The starting design is a 94-residue helical minibinder that lays its second and third helices against a mostly helical surface of its target, a STAS/SEC14 domain-containing protein from Aliikangiella coralliicola. All structures and binding outcomes described here are computed, not measured.

Target sequence: MFMEMNYDIEIKKECEIMIVRISGCLNNTTVVELIDAIQKTQDRKKNYHRLYDLTQVELEITIKDFDFVLSHAWEKFNVAGVEHRVAFVAQDEFTLMLLDLYKTQSRKYAFHYVEYFENESDAIQWLQETD

Starting design: EESEEERRRRRRRRRRRRRLFRYFEDDRDELLEEFPDVDPDQAEEAVEFVAEAADLLADAYDDEDDEEFEALEEMLRARLRRLLKALLRRLRRR

Backbone model:
């Protein structure tokens, strides 16, 4: 049985944040599809900070997948010497524990800063910290 | 082709994984006694998940030298203990 992923991309140009709201199944295959969709939306001259809303996802990604996901995202979004932030929003306890481990693993990837939050407003506030 | 420095890092990562796992085994046994009503097969899956987390932690802190890593070990052990406890609580509620 193949489960579908759905997403919505909202760009807040004034604060240079891209909000990606995801539902359905998130795995290694659908992560690649999502990254491709984001790149088709991107402004080539801007590297927007990203907020991923995971409150509606069925997460099939586990620890074994983290390096694949991190390296793929890093390869596609990394601009040498340019910091970018990625904030995740989730409320499920298991998802939050996975995000804590994902954030820890992200230490391996230069200029890529990961954080997680239980609500969107806290995530947006963190993404807007420019110092 | 792997350099000598890369081989030393790989050996160091393996040692750190083994040490974290040994610390975890003590905590595991204590926690499993606290949750005797969790299905044994599911408890084993939870333990395997935490073992994967231990591997991740050793790898994520590979940039720390031995002195710095030793200073982190107690914190890392505590994180693994909390993770297993949360998983066992989740399984018991099911």
């Amino acid at each position: 049985m193949f489960m579908e992923m759905n997403y919505d991309i909202e760009i807040k140009k004034e604060c240079e944040i891209m909000i990606v709201r995801i539902s359905g199944c998130l795995n290694n295959t659908t992560v690649v599809e999502l990254i491709d969709a984001i790149q088709k939306t991107q402004d080539r001259k801007k590297n927007y900070h990203r907020l991923y809303d995971l409150t509606q996802v069925e997460l099939e990604i586990t620890i074994k997948d983290f390096d694949f996901v991190l390296s793929h995202a890093w390869e596609k979004f990394n601009v040498a010497g340019v910091e970018h932030r990625v904030a995740f929003v989730a409320q499920d306890e298991f998802t939050l524990m996975l995000l804590d481990l994902y954030k820890t693993q992200s230490r391996k990837y230069a200029f890529h800063y990961v954080e997680y939050f239980e609500n969107e407003s806290d995530a947006i506030q963190w993404l807007q910290e420019t110092d | 082709e792997e350099s000598e420095e890369e081989r030393r890092r790989r050996r160091r990562r393996r040692r750190r994984r083994r040490r974290l796992f040994r610390y975890f085994e003590d905590d595991r046994d204590e926690l499993l006694e606290e949750f005797p009503d969790v299905d044994p097969d599911q408890a084993e899956e939870a333990v395997e998940f935490v073992a994967e987390a231990a591997d991740l932690l050793a790898d994520a802190y590979d940039d720390e030298d031995d002195e710095e890593f030793e200073a982190l070990e107690e914190m890392l052990r505590a994180r693994l203990r909390r993770l297993l406890k949360a998983l066992l609580r989740r399984l018991r509620r099911r």

On binder helix 2, Phe49, Ala53 and Leu56 cover a hydrophobic patch formed by the target's Ile63, Phe66, Phe94, Leu98 and Leu101. The end of that helix and the following loop meet target Thr104, Gln105, Arg107 and Lys108. Helix 3 rests on target Phe94 and Met97 and forms a salt bridge to Asp100.

## Round 1: Four sites on helix 2

With A53L, D59E, A60V and Y61I, the design is a far poorer predicted binder. No reliable pose emerges. The binder's two alanines originally lie against target Leu101 and Thr104, so larger side chains may crowd the interface, although the four effects cannot be separated.

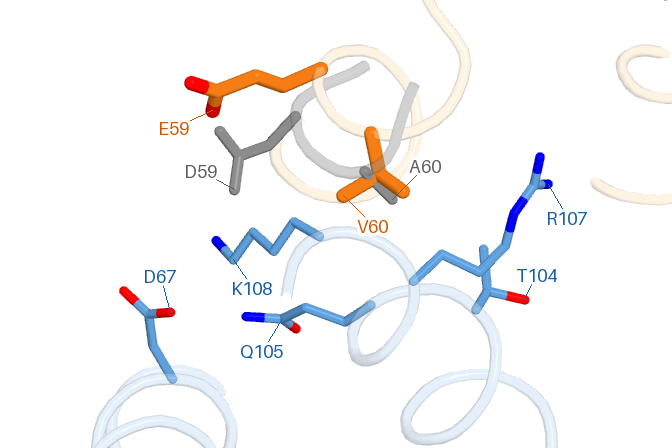
A60V and D59E near target Asp67, Gln105, Arg107 and Lys108, with old side chains gray, new ones orange and target residues blue. Throughout, dashed lines are the polar contacts of just the one model drawn; the description keeps to bonds found in a majority of the models.

## Round 2: Position 57

L57Y is predicted to bind worse. Binder Leu57 only grazes target Leu101 and Thr104, whereas tyrosine packs against both. However, binder Asp59 loses its hydrogen bond to target Gln105 and its packing on Lys108, which may outweigh the local gain.

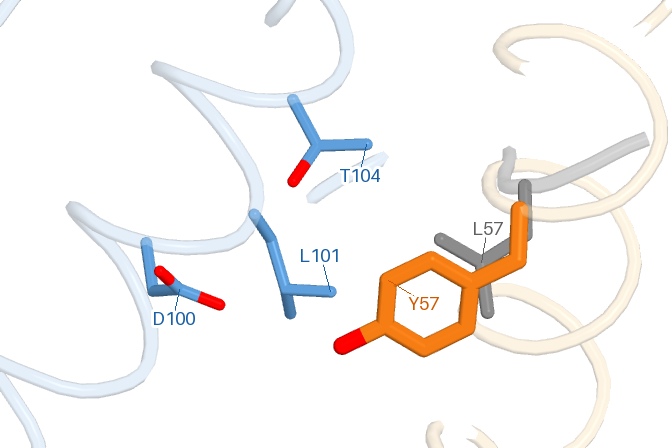
L57Y beside target Asp100, Leu101 and Thr104.

## Round 3: Both interface helices

The combination E52Y, L56T, R79N and R90L is strongly disfavored by the calculation, which finds no dependable pose. It removes the binder's charged partners for target Lys64 and Asp100, and puts a small polar threonine in the hydrophobic patch. Any of these could contribute.

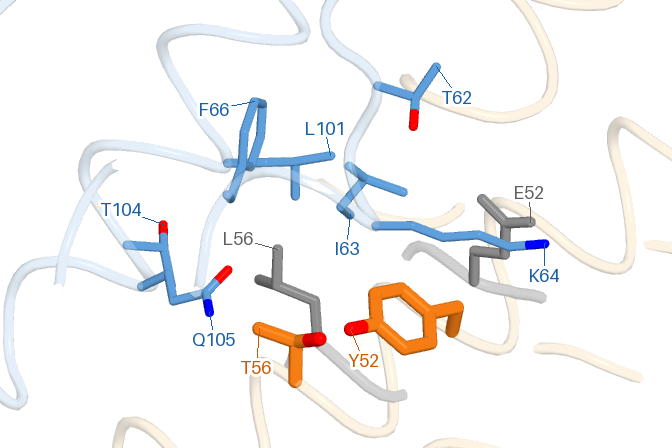
L56T and E52Y near target Ile63, Lys64, Phe66 and Leu101.

## Round 4: The loop and both helices

E52I, D63L, E64D and R90F together reduce predicted binding sharply. Binder Ile52 still packs on target Ile63 and Lys64 but cannot form a salt bridge. Both loop salt bridges to target Arg107 disappear, Phe90 finds no steady partner, and binder Leu56 loses much of its hydrophobic contact.

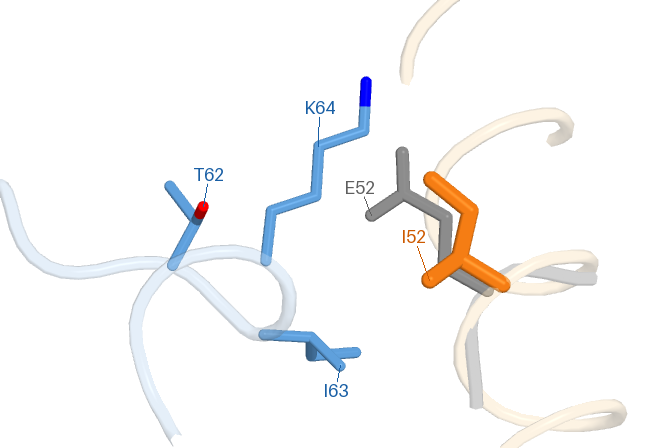
E52I beside target Thr62, Ile63 and Lys64.

## Round 5: Charge at position 52

E52K yields a poorer predicted binder. The original glutamate pairs with target Lys64, while lysine merely brushes target Ile63, plausibly because like charges repel. Binder Asp63 also loses its salt bridge to target Arg107.

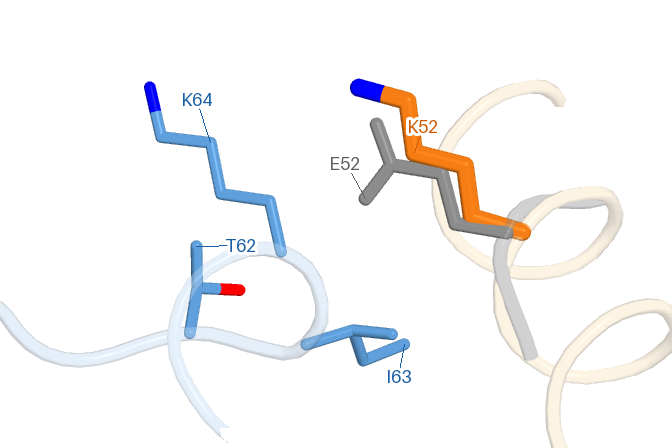
E52K beside target Thr62, Ile63 and Lys64.

## Round 6: Serines and a phenylalanine

A design carrying A60S, E64D, L83F and A86S is predicted to bind much worse. Binder Phe83 reaches beyond target Met97 into the hydrophobic patch, and Ser86 hydrogen-bonds to the backbone of target Phe94. Binder positions 60 and 64, however, lose their links to target Arg107, so helix 3 may gain at the expense of helix 2 and the loop.

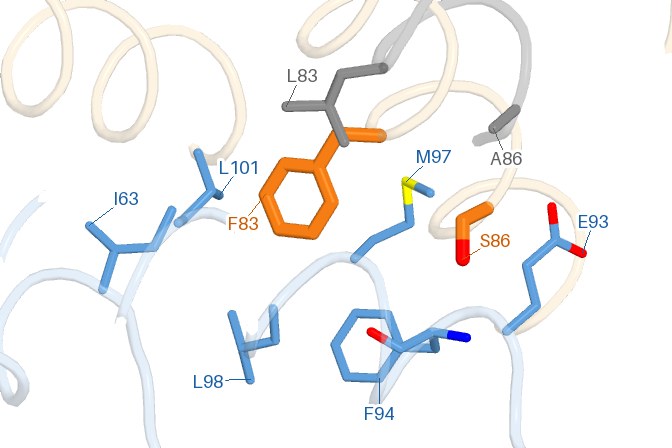
L83F and A86S near target Phe94, Met97, Leu98 and Leu101.

## Round 7: Position 90

R90Y improves predicted binding and is carried into the running best. The arginine packs only on target Phe94, whereas tyrosine also covers target Glu93, and binder Arg93 gains a salt bridge to that glutamate. A flat ring probably suits this partly aromatic, partly polar edge.

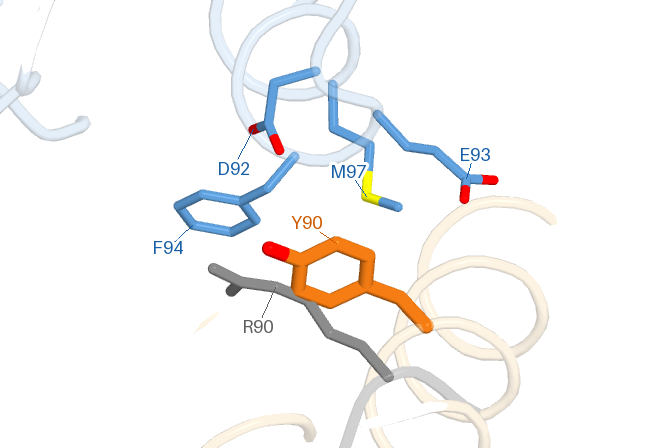
R90Y near target Asp92, Glu93, Phe94 and Met97.

## Round 8: Around the hydrophobic patch

Adding E52M, A53L, L56I and L87R makes a far poorer predicted binder, with no credible pose. Binder Leu87 had been resting on target Phe94 and Met97, an unpromising place for a charge. The reshaped side chains facing target Leu101 could also be responsible.

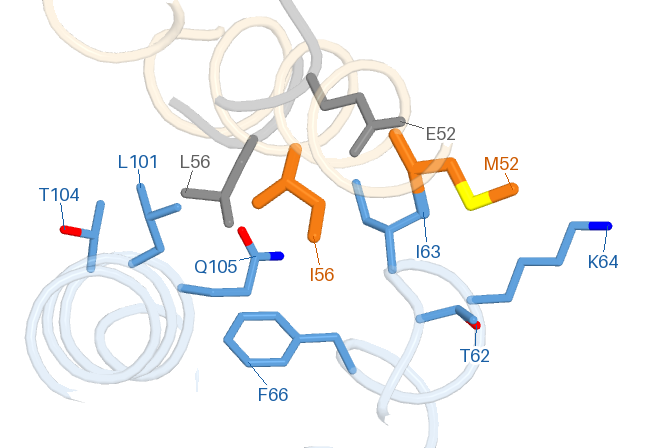
L56I and E52M near target Ile63, Phe66, Leu101 and Gln105.

## Round 9: Positions 53, 61, 87 and 93

The calculation heavily disfavors A53H, Y61N, L87M and R93Q, and cannot place the binder reliably. The set removes the binder's ring against target Arg107 and its charge opposite target Glu93. As in rounds 1 and 8, it also enlarges binder Ala53, hinting at limited room beside target Leu101.

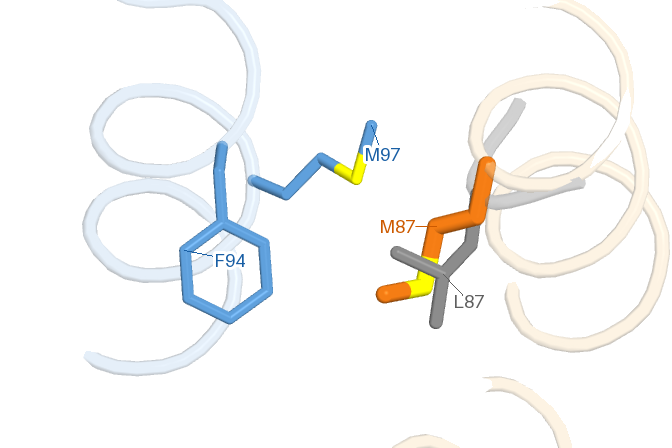
L87M beside target Phe94 and Met97, with the variant laid onto the earlier design's pose.

## Round 10: Positions 52, 59, 83 and 90

Predicted binding is reduced by E52D, D59N, L83F and Y90H. Binder Phe83 again spreads over the hydrophobic patch, but neutral Asn59 gives up the salt bridge to target Lys108, and His90 packs on target Phe94 without covering Glu93. The added hydrophobic contact apparently fails to compensate.

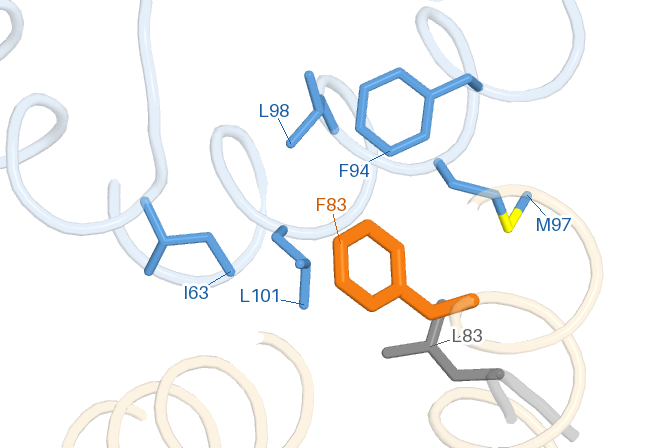
L83F among target Ile63, Phe94, Met97, Leu98 and Leu101.

## Round 11: Position 60

On its own, A60V is predicted to bind worse. Valine packs on target Thr104 and Gln105 but loses alanine's backbone hydrogen bond to Arg107. Binder Asp59 and Asp63 lose polar contacts too, suggesting that the branched side chain disturbs a close fit at the helix end.

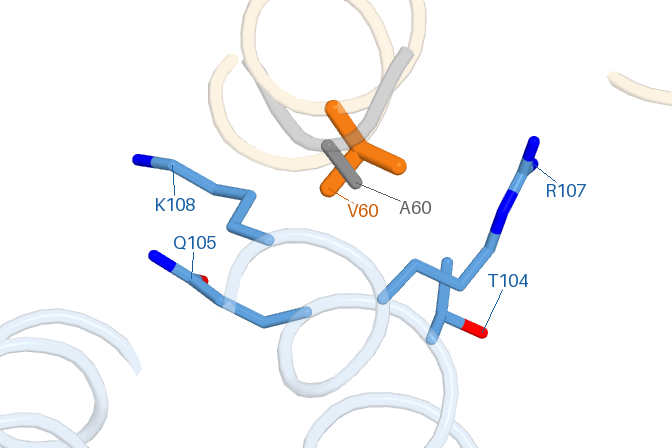
A60V near target Thr104, Gln105, Arg107 and Lys108.

## Round 12: Length at position 52

E52D leaves predicted binding essentially unchanged and is not kept. In the running best, binder Glu52 packs only on target Ile63; aspartate touches Lys64 as well. Set against round 5, this suggests that charge matters more here than length.

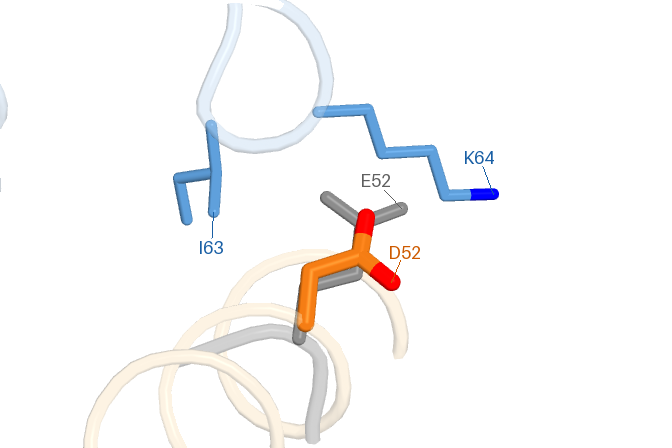
E52D beside target Ile63 and Lys64.

## Round 13: Helix 1

With R11E, the design is predicted to bind about as well as before, and the running best stands. Neither side chain at this helix 1 position contacts the target steadily, which probably explains why reversing the charge matters so little.

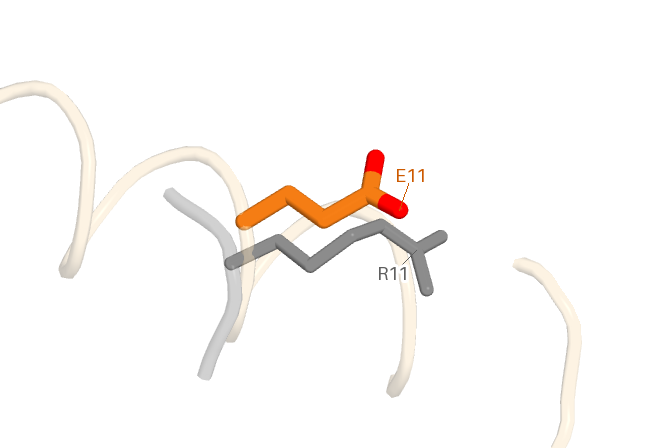
R11E, with no target residue close enough to be drawn.

## Round 14: Rings and a leucine

F49H, A60L, Y61W and L87Y give a much poorer predicted binder. The pose shifts, and binder His49 lies on target Thr62, away from the patch that phenylalanine covered. Binder positions 60 and 61 both lose target Arg107, consistent with too much bulk at the helix end.

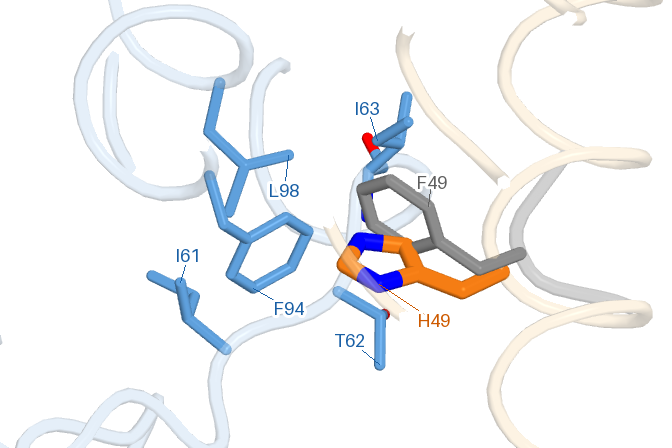
F49H near target Thr62, Ile63, Phe94 and Leu98, with the old binder laid onto the new pose.

## Round 15: Positions 52, 56, 79 and 87

Predicted binding falls steeply with E52A, L56I, R79N and L87I. Binder Ile56 keeps target Ile63 and Gln105 but loses Phe66, Leu101 and Thor104's neighbourhood, perhaps because it branches closer to the backbone than leucine. Binder Asn79 also loses arginine's bonds to target Asp100 and Thr104.

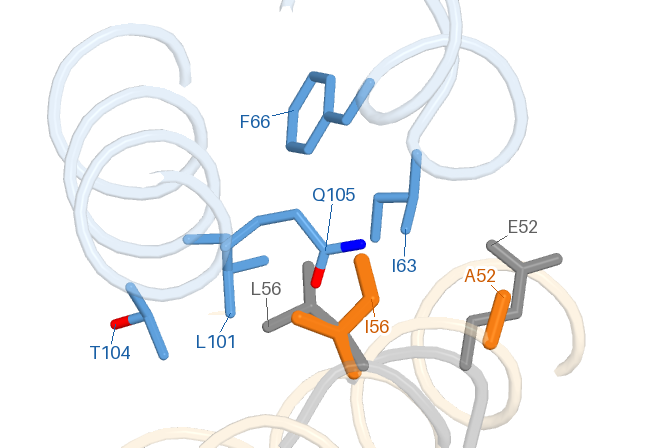
L56I and E52A near target Ile63, Phe66, Leu101, Thr104 and Gln105.

## Round 16: Positions 49, 61, 87 and 90

The calculation rates F49I, Y61F, L87A and Y90H about level with the running best, so none is retained. Binder Ile49 and Ala87 make fewer hydrophobic contacts, while Phe61 preserves packing on target Thr104 and Arg107. New contacts, including binder Arg89's salt bridge to target Glu93, may offset the losses.

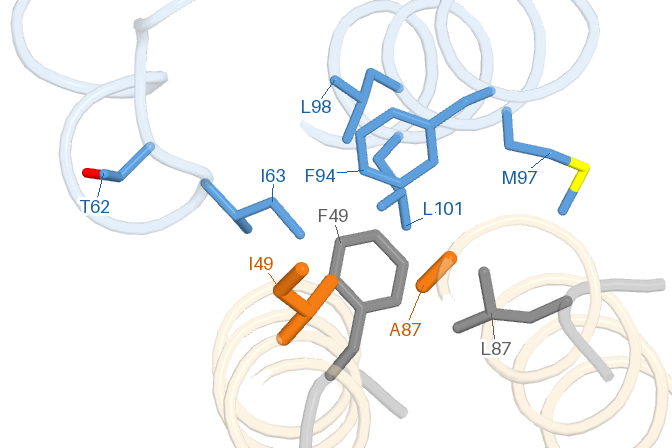
F49I and L87A near target Ile63, Phe94, Met97 and Leu98.

## Round 17: Positions 52, 60, 61 and 83

E52D, A60V, Y61F and L83G are together predicted to bind far worse. Binder Asp52 forms a salt bridge to target Lys64, but Gly83 scarcely reaches target Met97, and Val60 again lacks the hydrogen bond to target Arg107. Valine is a likely contributor, given round 11.

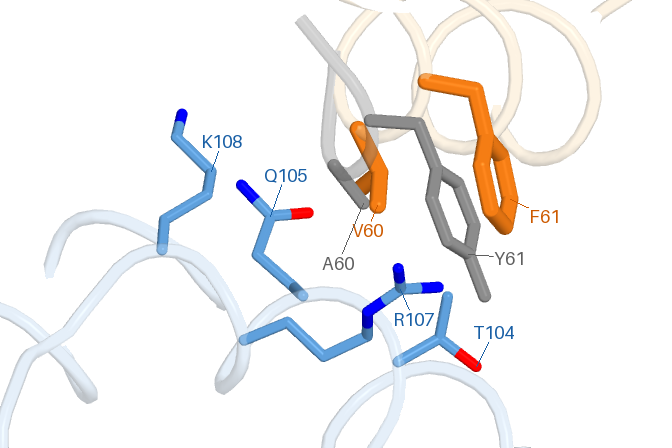
A60V and Y61F near target Thr104, Gln105, Arg107 and Lys108.

## Round 18: Positions 52, 57, 83 and 87

E52D, L57F, L83G and L87M make a better predicted binder, and all four enter the running best. Binder Phe57 packs on target Leu101 and Thr104 and, unlike tyrosine in round 2, leaves binder Asp59's contacts intact. Gly83 and Met87 largely release target Met97, while binder Arg89 and Arg93 pair with target Glu93 and Asp92, respectively. No single mutation can be credited, and E52D alone made little difference.

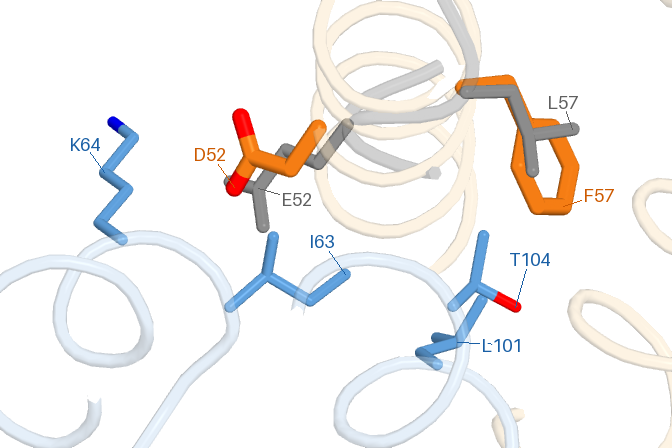
E52D and L57F near target Ile63, Lys64, Leu101 and Thr104.

## Round 19: Helix 2 and the loop

L56V, F57N, Y61K and E64Y are strongly disfavored by the calculation, and no trustworthy pose results. They shrink the binder's side chains over target Leu101, and both remove an acid and add a positive charge beside target Arg107. Packing and electrostatics probably both suffer.

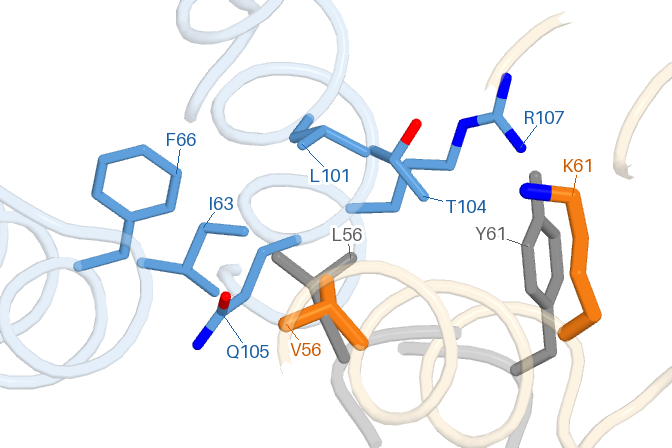
L56V and Y61K near target Ile63, Phe66, Leu101 and Arg107.

## The resulting design

The overall best is the round 18 design, carrying E52D, L57F, L83G, L87M and R90Y. It is predicted to bind far better than the starting design, with a confidently modelled interface.

Final design: EESEEERRRRRRRRRRRRRLFRYFEDDRDELLEEFPDVDPDQAEEAVEFVADAADLFADAYDDEDDEEFEALEEMLRARLRRGLKAMLRYLRRR

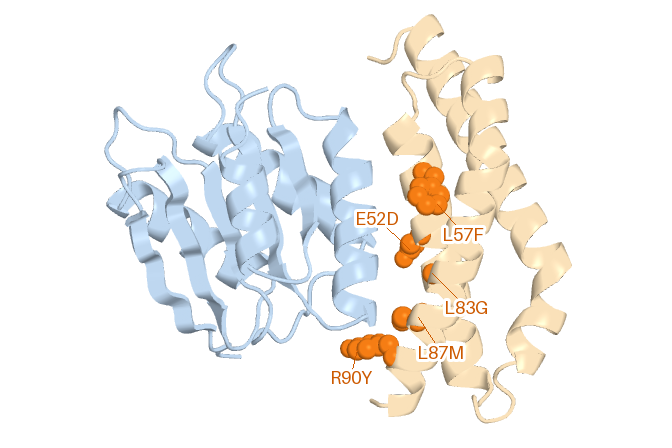
The final complex, with the target pale blue, the binder pale orange and side chains that differ from the start as orange spheres.

## What the target asks of a binder

The predictions favor hydrophobic coverage of target Ile63, Phe66, Phe94, Leu98 and Leu101, centered on binder Leu56 and supported by Phe49 and Phe57. They favor alanine at binder positions 53 and 60, a ring at 61 against target Arg107, and tyrosine at 90 against target Phe94. Binder positions 49, 83 and 87 can tolerate smaller side chains in some combinations.

Around this core, the favored designs match the target's charges. Binder acids at 52, 59, 63 and 64 face target Lys64, Lys108 and Arg107, while binder arginines at 79, 89 and 93 meet target Asp100, Glu93 and Asp92.

Single mutations argue against lysine at binder position 52, tyrosine at 57 and valine at 60. Enlarging Ala53 or replacing Leu56 also looks unfavorable, though only combinations test this. Above all, the predictions disfavor extra packing gained at the cost of the polar contacts with target Gln105, Arg107 and Lys108.